User: The target is a putative restriction endonuclease domain-containing protein from the Terrabacteria group, possibly a single domain of it.

Target sequence: MTAIAGKHLTLEEYLKYDDRTDSQYELVAGKLVAIQPESPKNVQISLFLLVNFLKFVPVNRLSNKVEIIVAGSRATTRIPDLVVLTDELATALEVATRSTITLDMPPPALVVEVVSPGKANEDREYRYKRSEYAARGIAEYWIVDPQMNRVTVLILVDGFYEETRFTGNTAITSTIFPELQLTAEQILNAG

Starting minibinder, 64 residues: SQDEKLVKLAVKVFKNSRNPGNADEYVKSVGPLLKIIVPDPERIKRIVEEVKKLIDEYIERKKQ

Structure prediction before any mutation:
Amino acid sequence: MTAIAGKHLTLEEYLKYDDRTDSQYELVAGKLVAIQPESPKNVQISLFLLVNFLKFVPVNRLSNKVEIIVAGSRATTRIPDLVVLTDELATALEVATRSTITLDMPPPALVVEVVSPGKANEDREYRYKRSEYAARGIAEYWIVDPQMNRVTVLILVDGFYEETRFTGNTAITSTIFPELQLTAEQILNAG
Amino acid sequence: SQDEKLVKLAVKVFKNSRNPGNADEYVKSVGPLLKIIVPDPERIKRIVEEVKKLIDEYIERKKQ
Repeated sequence: MTAIAGKHLTLEEYLKYDDRTDSQYELVAGKLVAIQPESPKNVQISLFLLVNFLKFVPVNRLSNKVEIIVAGSRATTRIPDLVVLTDELATALEVATRSTITLDMPPPALVVEVVSPGKANEDREYRYKRSEYAARGIAEYWIVDPQMNRVTVLILVDGFYEETRFTGNTAITSTIFPELQLTAEQILNAG
Repeated sequence: SQDEKLVKLAVKVFKNSRNPGNADEYVKSVGPLLKIIVPDPERIKRIVEEVKKLIDEYIERKKQ
């Protein structure tokens, strides 16, 4: 139910918010927003990536459900499809009651968003989240876009993301995983 | 072990996802995903069997 669309909350109120539904929410500039469930294909893409990242980092640094507070004064949170944590964050979240990266914590090392089918005109991943993640200091941001059949890798350089687009048999270039040997096609097909 | 970590990760992704799809189909998808990083098909088989076991147990516990 979206009955709470337009409801404004502080970050503190949001973090305690529970309407006792199965809905998942984000806070966007103080407004509570219900999140559509991911598709099973997007879950498979996330699992494929996490399995491949496990070659380079321990499992406690890998998750498909971590909330990030990306802006304090604008009261904005995001729950990306996939997060690669630092060692410090992994330790902090292991003992936390809520898997939330707060403003006083460092940013995660990598965030991946998988674009759901039917969202071709959606600016959320390519404009709004891009700006928010850059401002949060996230070193690397991936946009995996099955509809556009491409993977966009954004690397933070002096406060701005510099992007490279990958399609087909082109191997992904990552600063977080410099030895990664995955192509855009492998990622988009989850294999 | 690497295999235990792969099982743990696959189960964690299922539990954390709001729409992982049909559980049997999710479990069947795990094997093909692992082929790139696990060369031994017998290891893949054992990983998939353990993932299935843990997911089935998780689903049963949620119904109680």

Where does the binder sit?

Model: Its first two helices lie against a largely nonpolar helical surface that includes target V43, L47, F48 and V51. The loop between them meets the target's loop from I35 to P40. All structures and binding outcomes here are computer predictions, not measurements.

User: Call the best design so far the template. Would swapping it for the Y26A mutant improve binding?

Model: No, the prediction is a setback. Y26, in binder helix 2, rests against target L47, while alanine makes no lasting contact. Binder V13 and S17 also lose hydrogen bonds to target N64, and new contacts from binder K5 and K8 apparently fail to compensate.

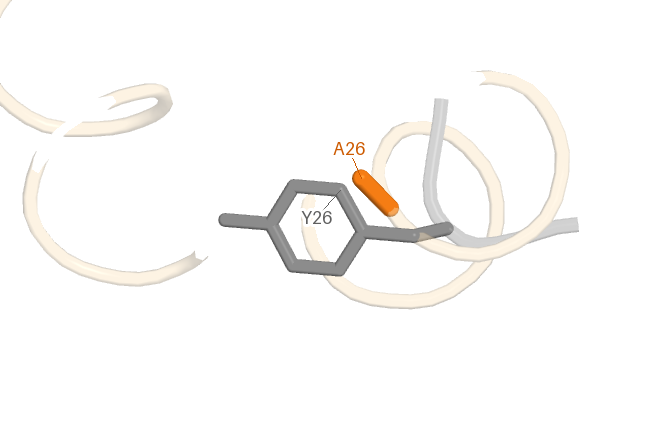
Y26A with the old binder laid onto the new pose, old side chain gray and new orange; target residues, blue in close-ups, are too distant to appear here. Each close-up shows one of several predicted models, with close polar atoms joined by dashes; the discussion ignores those that don't recur across predictions.

User: Would S17W compromise the binder's hold?

Model: Yes, a looser hold is predicted. S17, in helix 1, touches target V43 and hydrogen bonds to N64. Tryptophan spreads over target E38, P40 and V43 and bonds to the E38 backbone, but gives up the N64 bond. Binder L6 and L9 lose packing too, so the bulky ring may displace the helix.

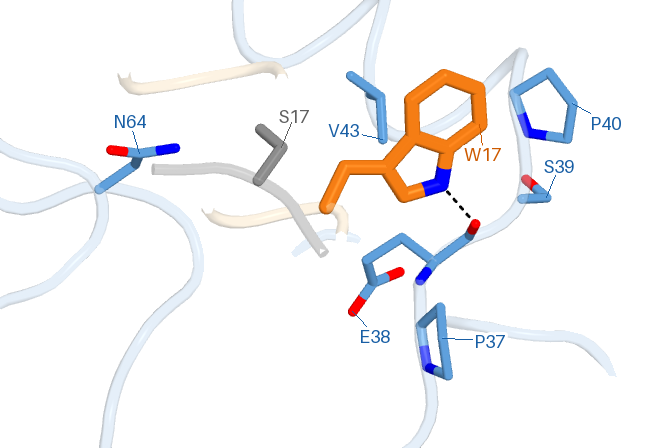
S17W with target E38, P40, V43 and N64.

User: Would the V7I mutant bind more weakly than the template, or more strongly?

Model: Probably neither; they are computed to be roughly equal. Neither side chain at this helix 1 position steadily engages the target. Binder R18 loses a hydrogen bond to the backbone of target Q36, at no evident cost.

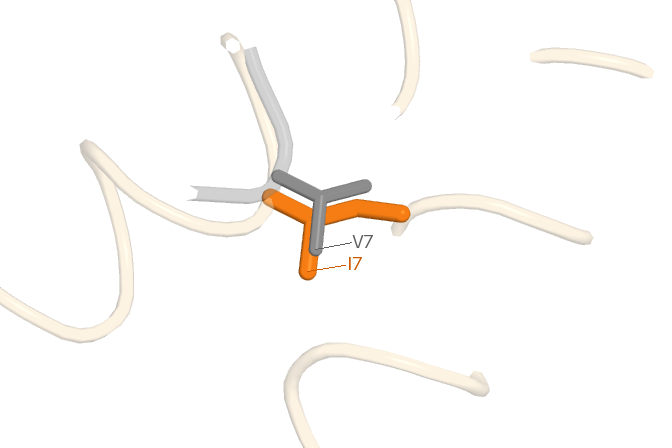
V7I, with no target residue near enough to draw.

User: Were the binder to carry G21K, how would it fare?

Model: It is expected to be on par with the template. This loop glycine only grazes target P40, and lysine finds no stable partner, perhaps facing solvent. Elsewhere, gains near the target's loop accompany lost packing from binder L6 and L9.

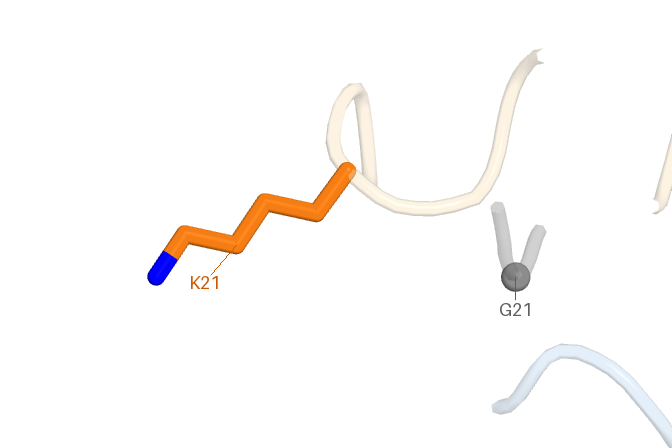
G21K with the old binder laid onto the new pose and no target residue in drawing range.

User: Where does the L33P mutant stand relative to the template?

Model: Far behind, by prediction. L33, in helix 2, nestles against target L47, F48 and A190. The mutant cannot be placed reliably on the target, so its contacts are unknown. Proline lacks the backbone NH that a helix needs, and may distort helix 2 while removing leucine's packing.

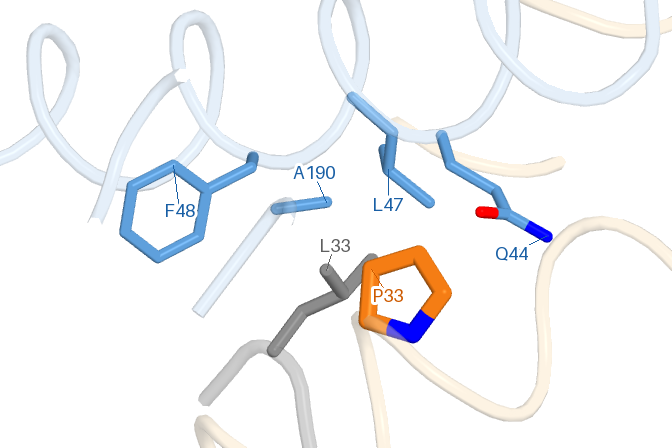
L33P with target Q44, L47, F48 and A190.

User: Would replacing the template with the A10R mutant be an improvement?

Model: No, a large setback is predicted. A10, in helix 1, just brushes target L47, and with arginine no trustworthy arrangement of the complex emerges. A long, charged side chain probably cannot fit so close to this nonpolar surface.

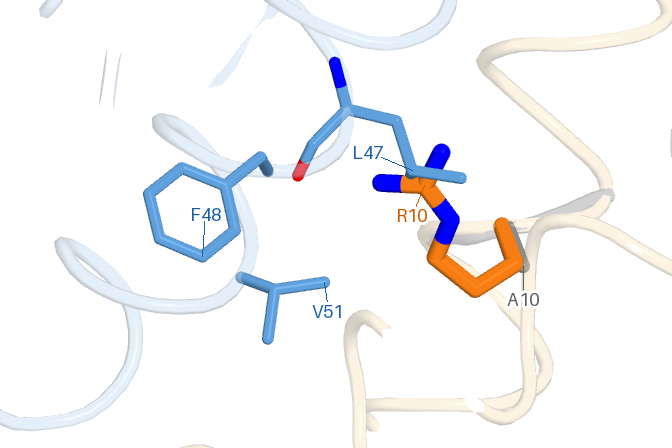
A10R laid onto the earlier design's pose, with target L47, F48 and V51.

User: Is L33W likely to loosen the binder's grip?

Model: Yes, the modelled grip is far weaker. Tryptophan still reaches target L47, F48 and A190 from helix 2, and adds a hydrogen bond to Q44. Binder L6 and L9 lose some packing, but G21K tolerates the same losses, so the contacts don't explain the drop. The ring may simply be too large.

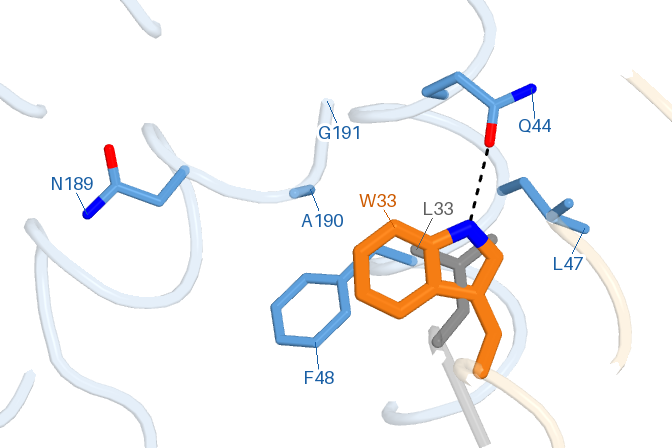
L33W among target Q44, L47, F48 and A190.

User: Is the L6W mutant a weaker or a stronger binder than the template?

Model: Weaker, the prediction says. L6, in helix 1, lies against target V51 and L54, whereas tryptophan only skims L54. Binder L34 also loses target V51, suggesting that the larger ring disturbs the neighboring fit.

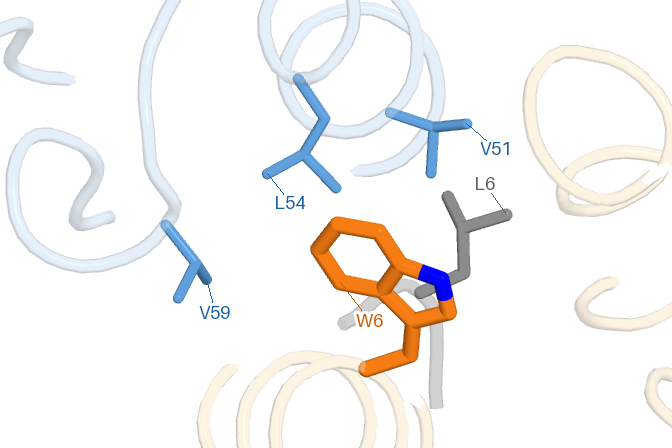
L6W with target V51, L54 and V59.

User: How would a binder carrying P32R fare?

Model: It is predicted to do better, and becomes the template. P32, in helix 2, has no lasting target contact, while arginine hydrogen bonds to the backbone of target A190. Binder K12 and N16 gain bonds to target S63 and N64, though binder L6 and L9 lose some packing. The gain could come from arginine's reach, from relieving the helix of a proline, or both.

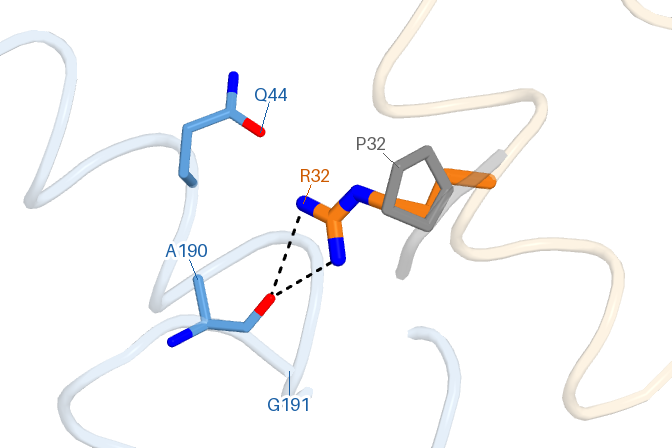
P32R with target Q44, A190 and G191.

User: Where does N19G place the binder against this template?

Model: Level with it in predicted binding. Glycine removes this loop residue's contact with target P40, while binder P20 and Y26 pick up target V43, which may compensate.

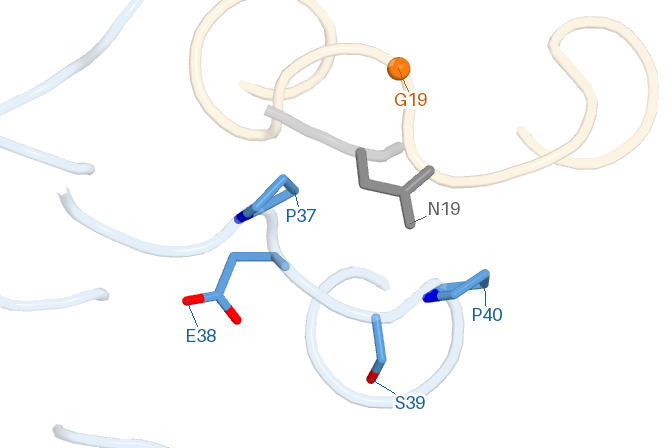
N19G beside target P37, E38, S39 and P40.

User: Would Y26A improve binding now that R32 is present?

Model: No, it is computed to be a large setback. Alanine again leaves target L47, and the recently gained hydrogen bonds from binder K12 and N16 disappear. Binder L6 regains its packing, but that seems a poor substitute for the ring on helix 2.

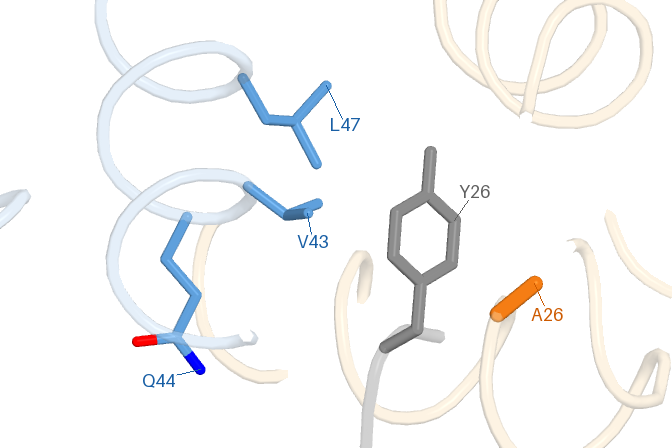
Y26A with target V43, Q44 and L47.

User: Would Y26F compromise the hold?

Model: Unlikely; the predicted hold stays about the same. Phenylalanine keeps the contact with target L47. Together with the alanine mutants, this suggests that the ring matters and its hydroxyl is dispensable. The template keeps Y26.

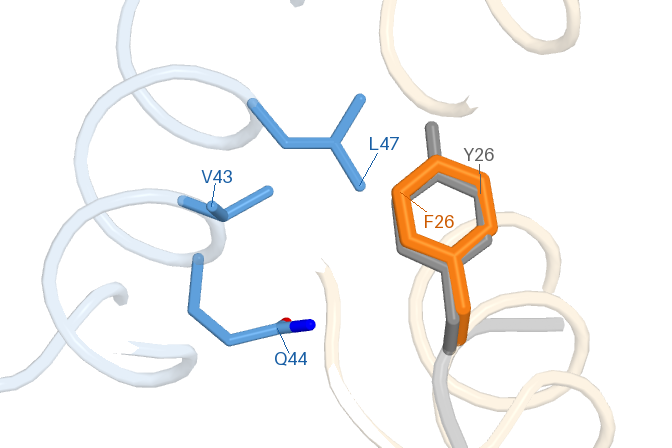
Y26F with target V43, Q44 and L47.

User: Would K5L make binding weaker or stronger?

Model: Probably neither; modelled binding is roughly equal. Both residues touch target V59 from helix 1, so the hydrocarbon part of lysine may already supply what leucine offers.

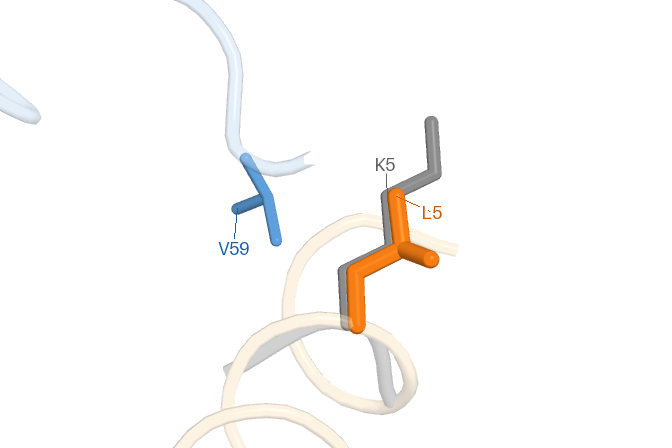
K5L beside target V59.

User: How would the binder do with the L9H mutation?

Model: About as well as the template, by prediction. Histidine keeps this helix 1 position against target V59, adds L50 and hydrogen bonds to the L62 backbone. Binder K12 and N16 lose contacts with target S63 and N64, however, which may cancel the gain.

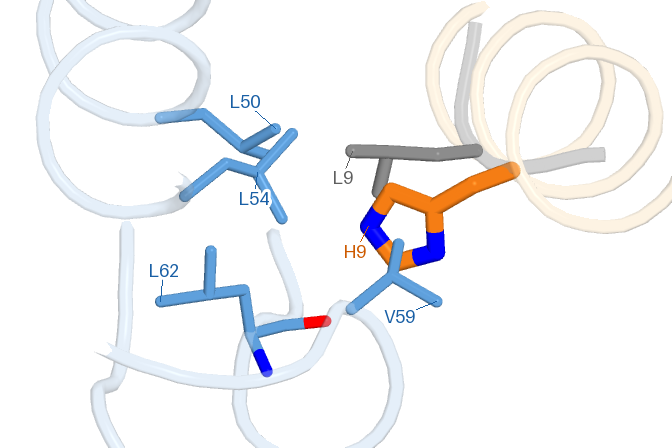
L9H with target L50, L54, V59 and L62.

User: Where does the N22F mutant rank against the template?

Model: Ahead in predicted binding, so it becomes the template, with R32 retained. N22, in the binder's loop, has no steady partner, while phenylalanine covers target P40 and V43. Burying these nonpolar side chains plausibly explains the gain. Binder S17 and E25 also gain hydrogen bonds to target E38 and Q44, while some contacts with target S63 and N64 fade.

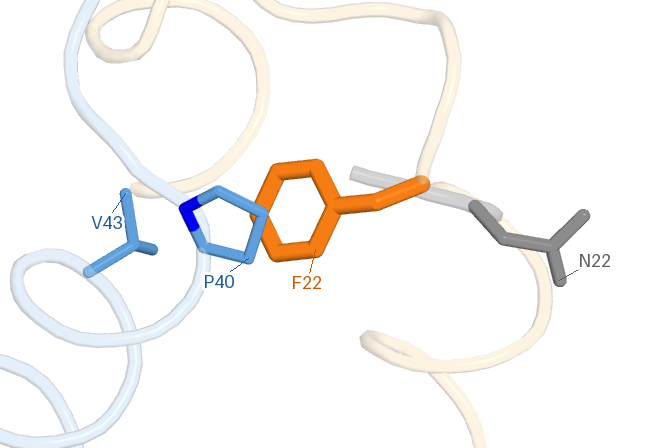
N22F with target P40 and V43.

User: Would switching to the F22Y mutant improve on that?

Model: No, a lateral change is expected. Tyrosine stays on target P40 but loses V43, and its hydroxyl finds no hydrogen bond to the target. Either ring appears to serve in this loop.

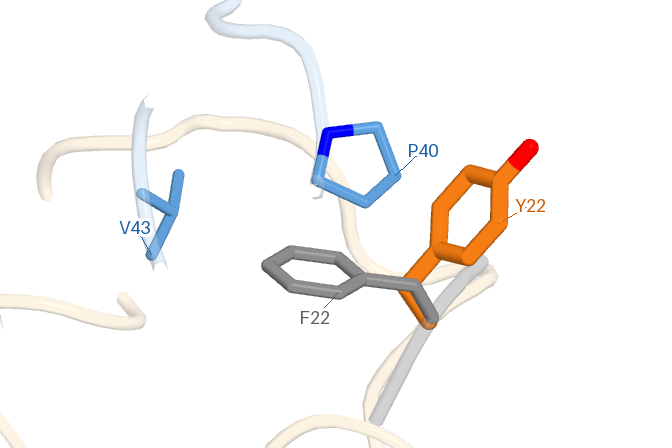
F22Y with target P40 and V43.

User: Would R18M weaken the hold on the target?

Model: Unlikely; the computed hold is about the same. From the binder's loop, R18 hydrogen bonds to the backbones of target D22 and I35 and leans on Q24 and P37. Methionine gives up those bonds but lies along target Q24, I35, Q36 and P37, so broader packing may replace them.

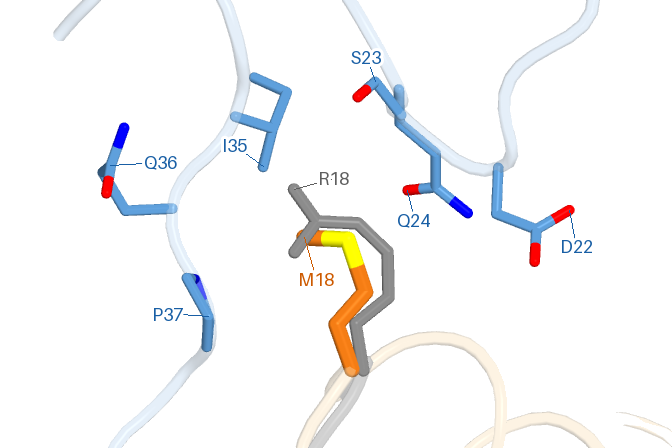
R18M with target D22, Q24, I35, Q36 and P37.

User: Which design is best overall?

Model: The P32R+N22F mutant. It is predicted to bind far better than the start, and its interface is modelled with confidence.

Its sequence: SQDEKLVKLAVKVFKNSRNPGFADEYVKSVGRLLKIIVPDPERIKRIVEEVKKLIDEYIERKKQ

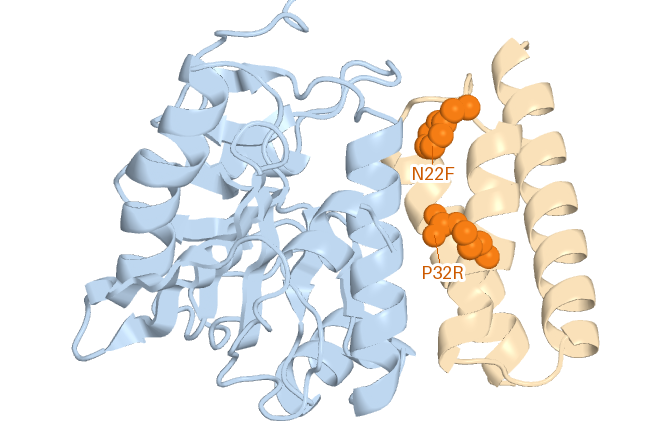
The whole final complex, target pale blue and binder pale orange, with side chains that differ from the start as orange spheres.

User: What does this target want from a binder?

Model: The predictions favor a closely fitted nonpolar face on helix 2: an aromatic ring at binder position 26 over target V43 and L47, and leucine at 33 against L47 and F48. Binder I36 and I37 extend that face toward target V51. They also favor phenylalanine or tyrosine at binder position 22, over target P40, and arginine rather than proline at 32, reaching the backbone of target A190.

Around this core, binder residues 16 to 19 hydrogen bond to the target's loops, largely to backbone atoms, although methionine at 18 and glycine at 19 are tolerated. The mutations tried at binder positions 5, 7, 9 and 21 make little predicted difference.

The changes to avoid, by these predictions, are alanine at 26, proline at 33, arginine in place of the small A10, and tryptophan at 6, 17 or 33. Added bulk seems to help where it covers free nonpolar surface, and to hurt where a smaller residue already fits.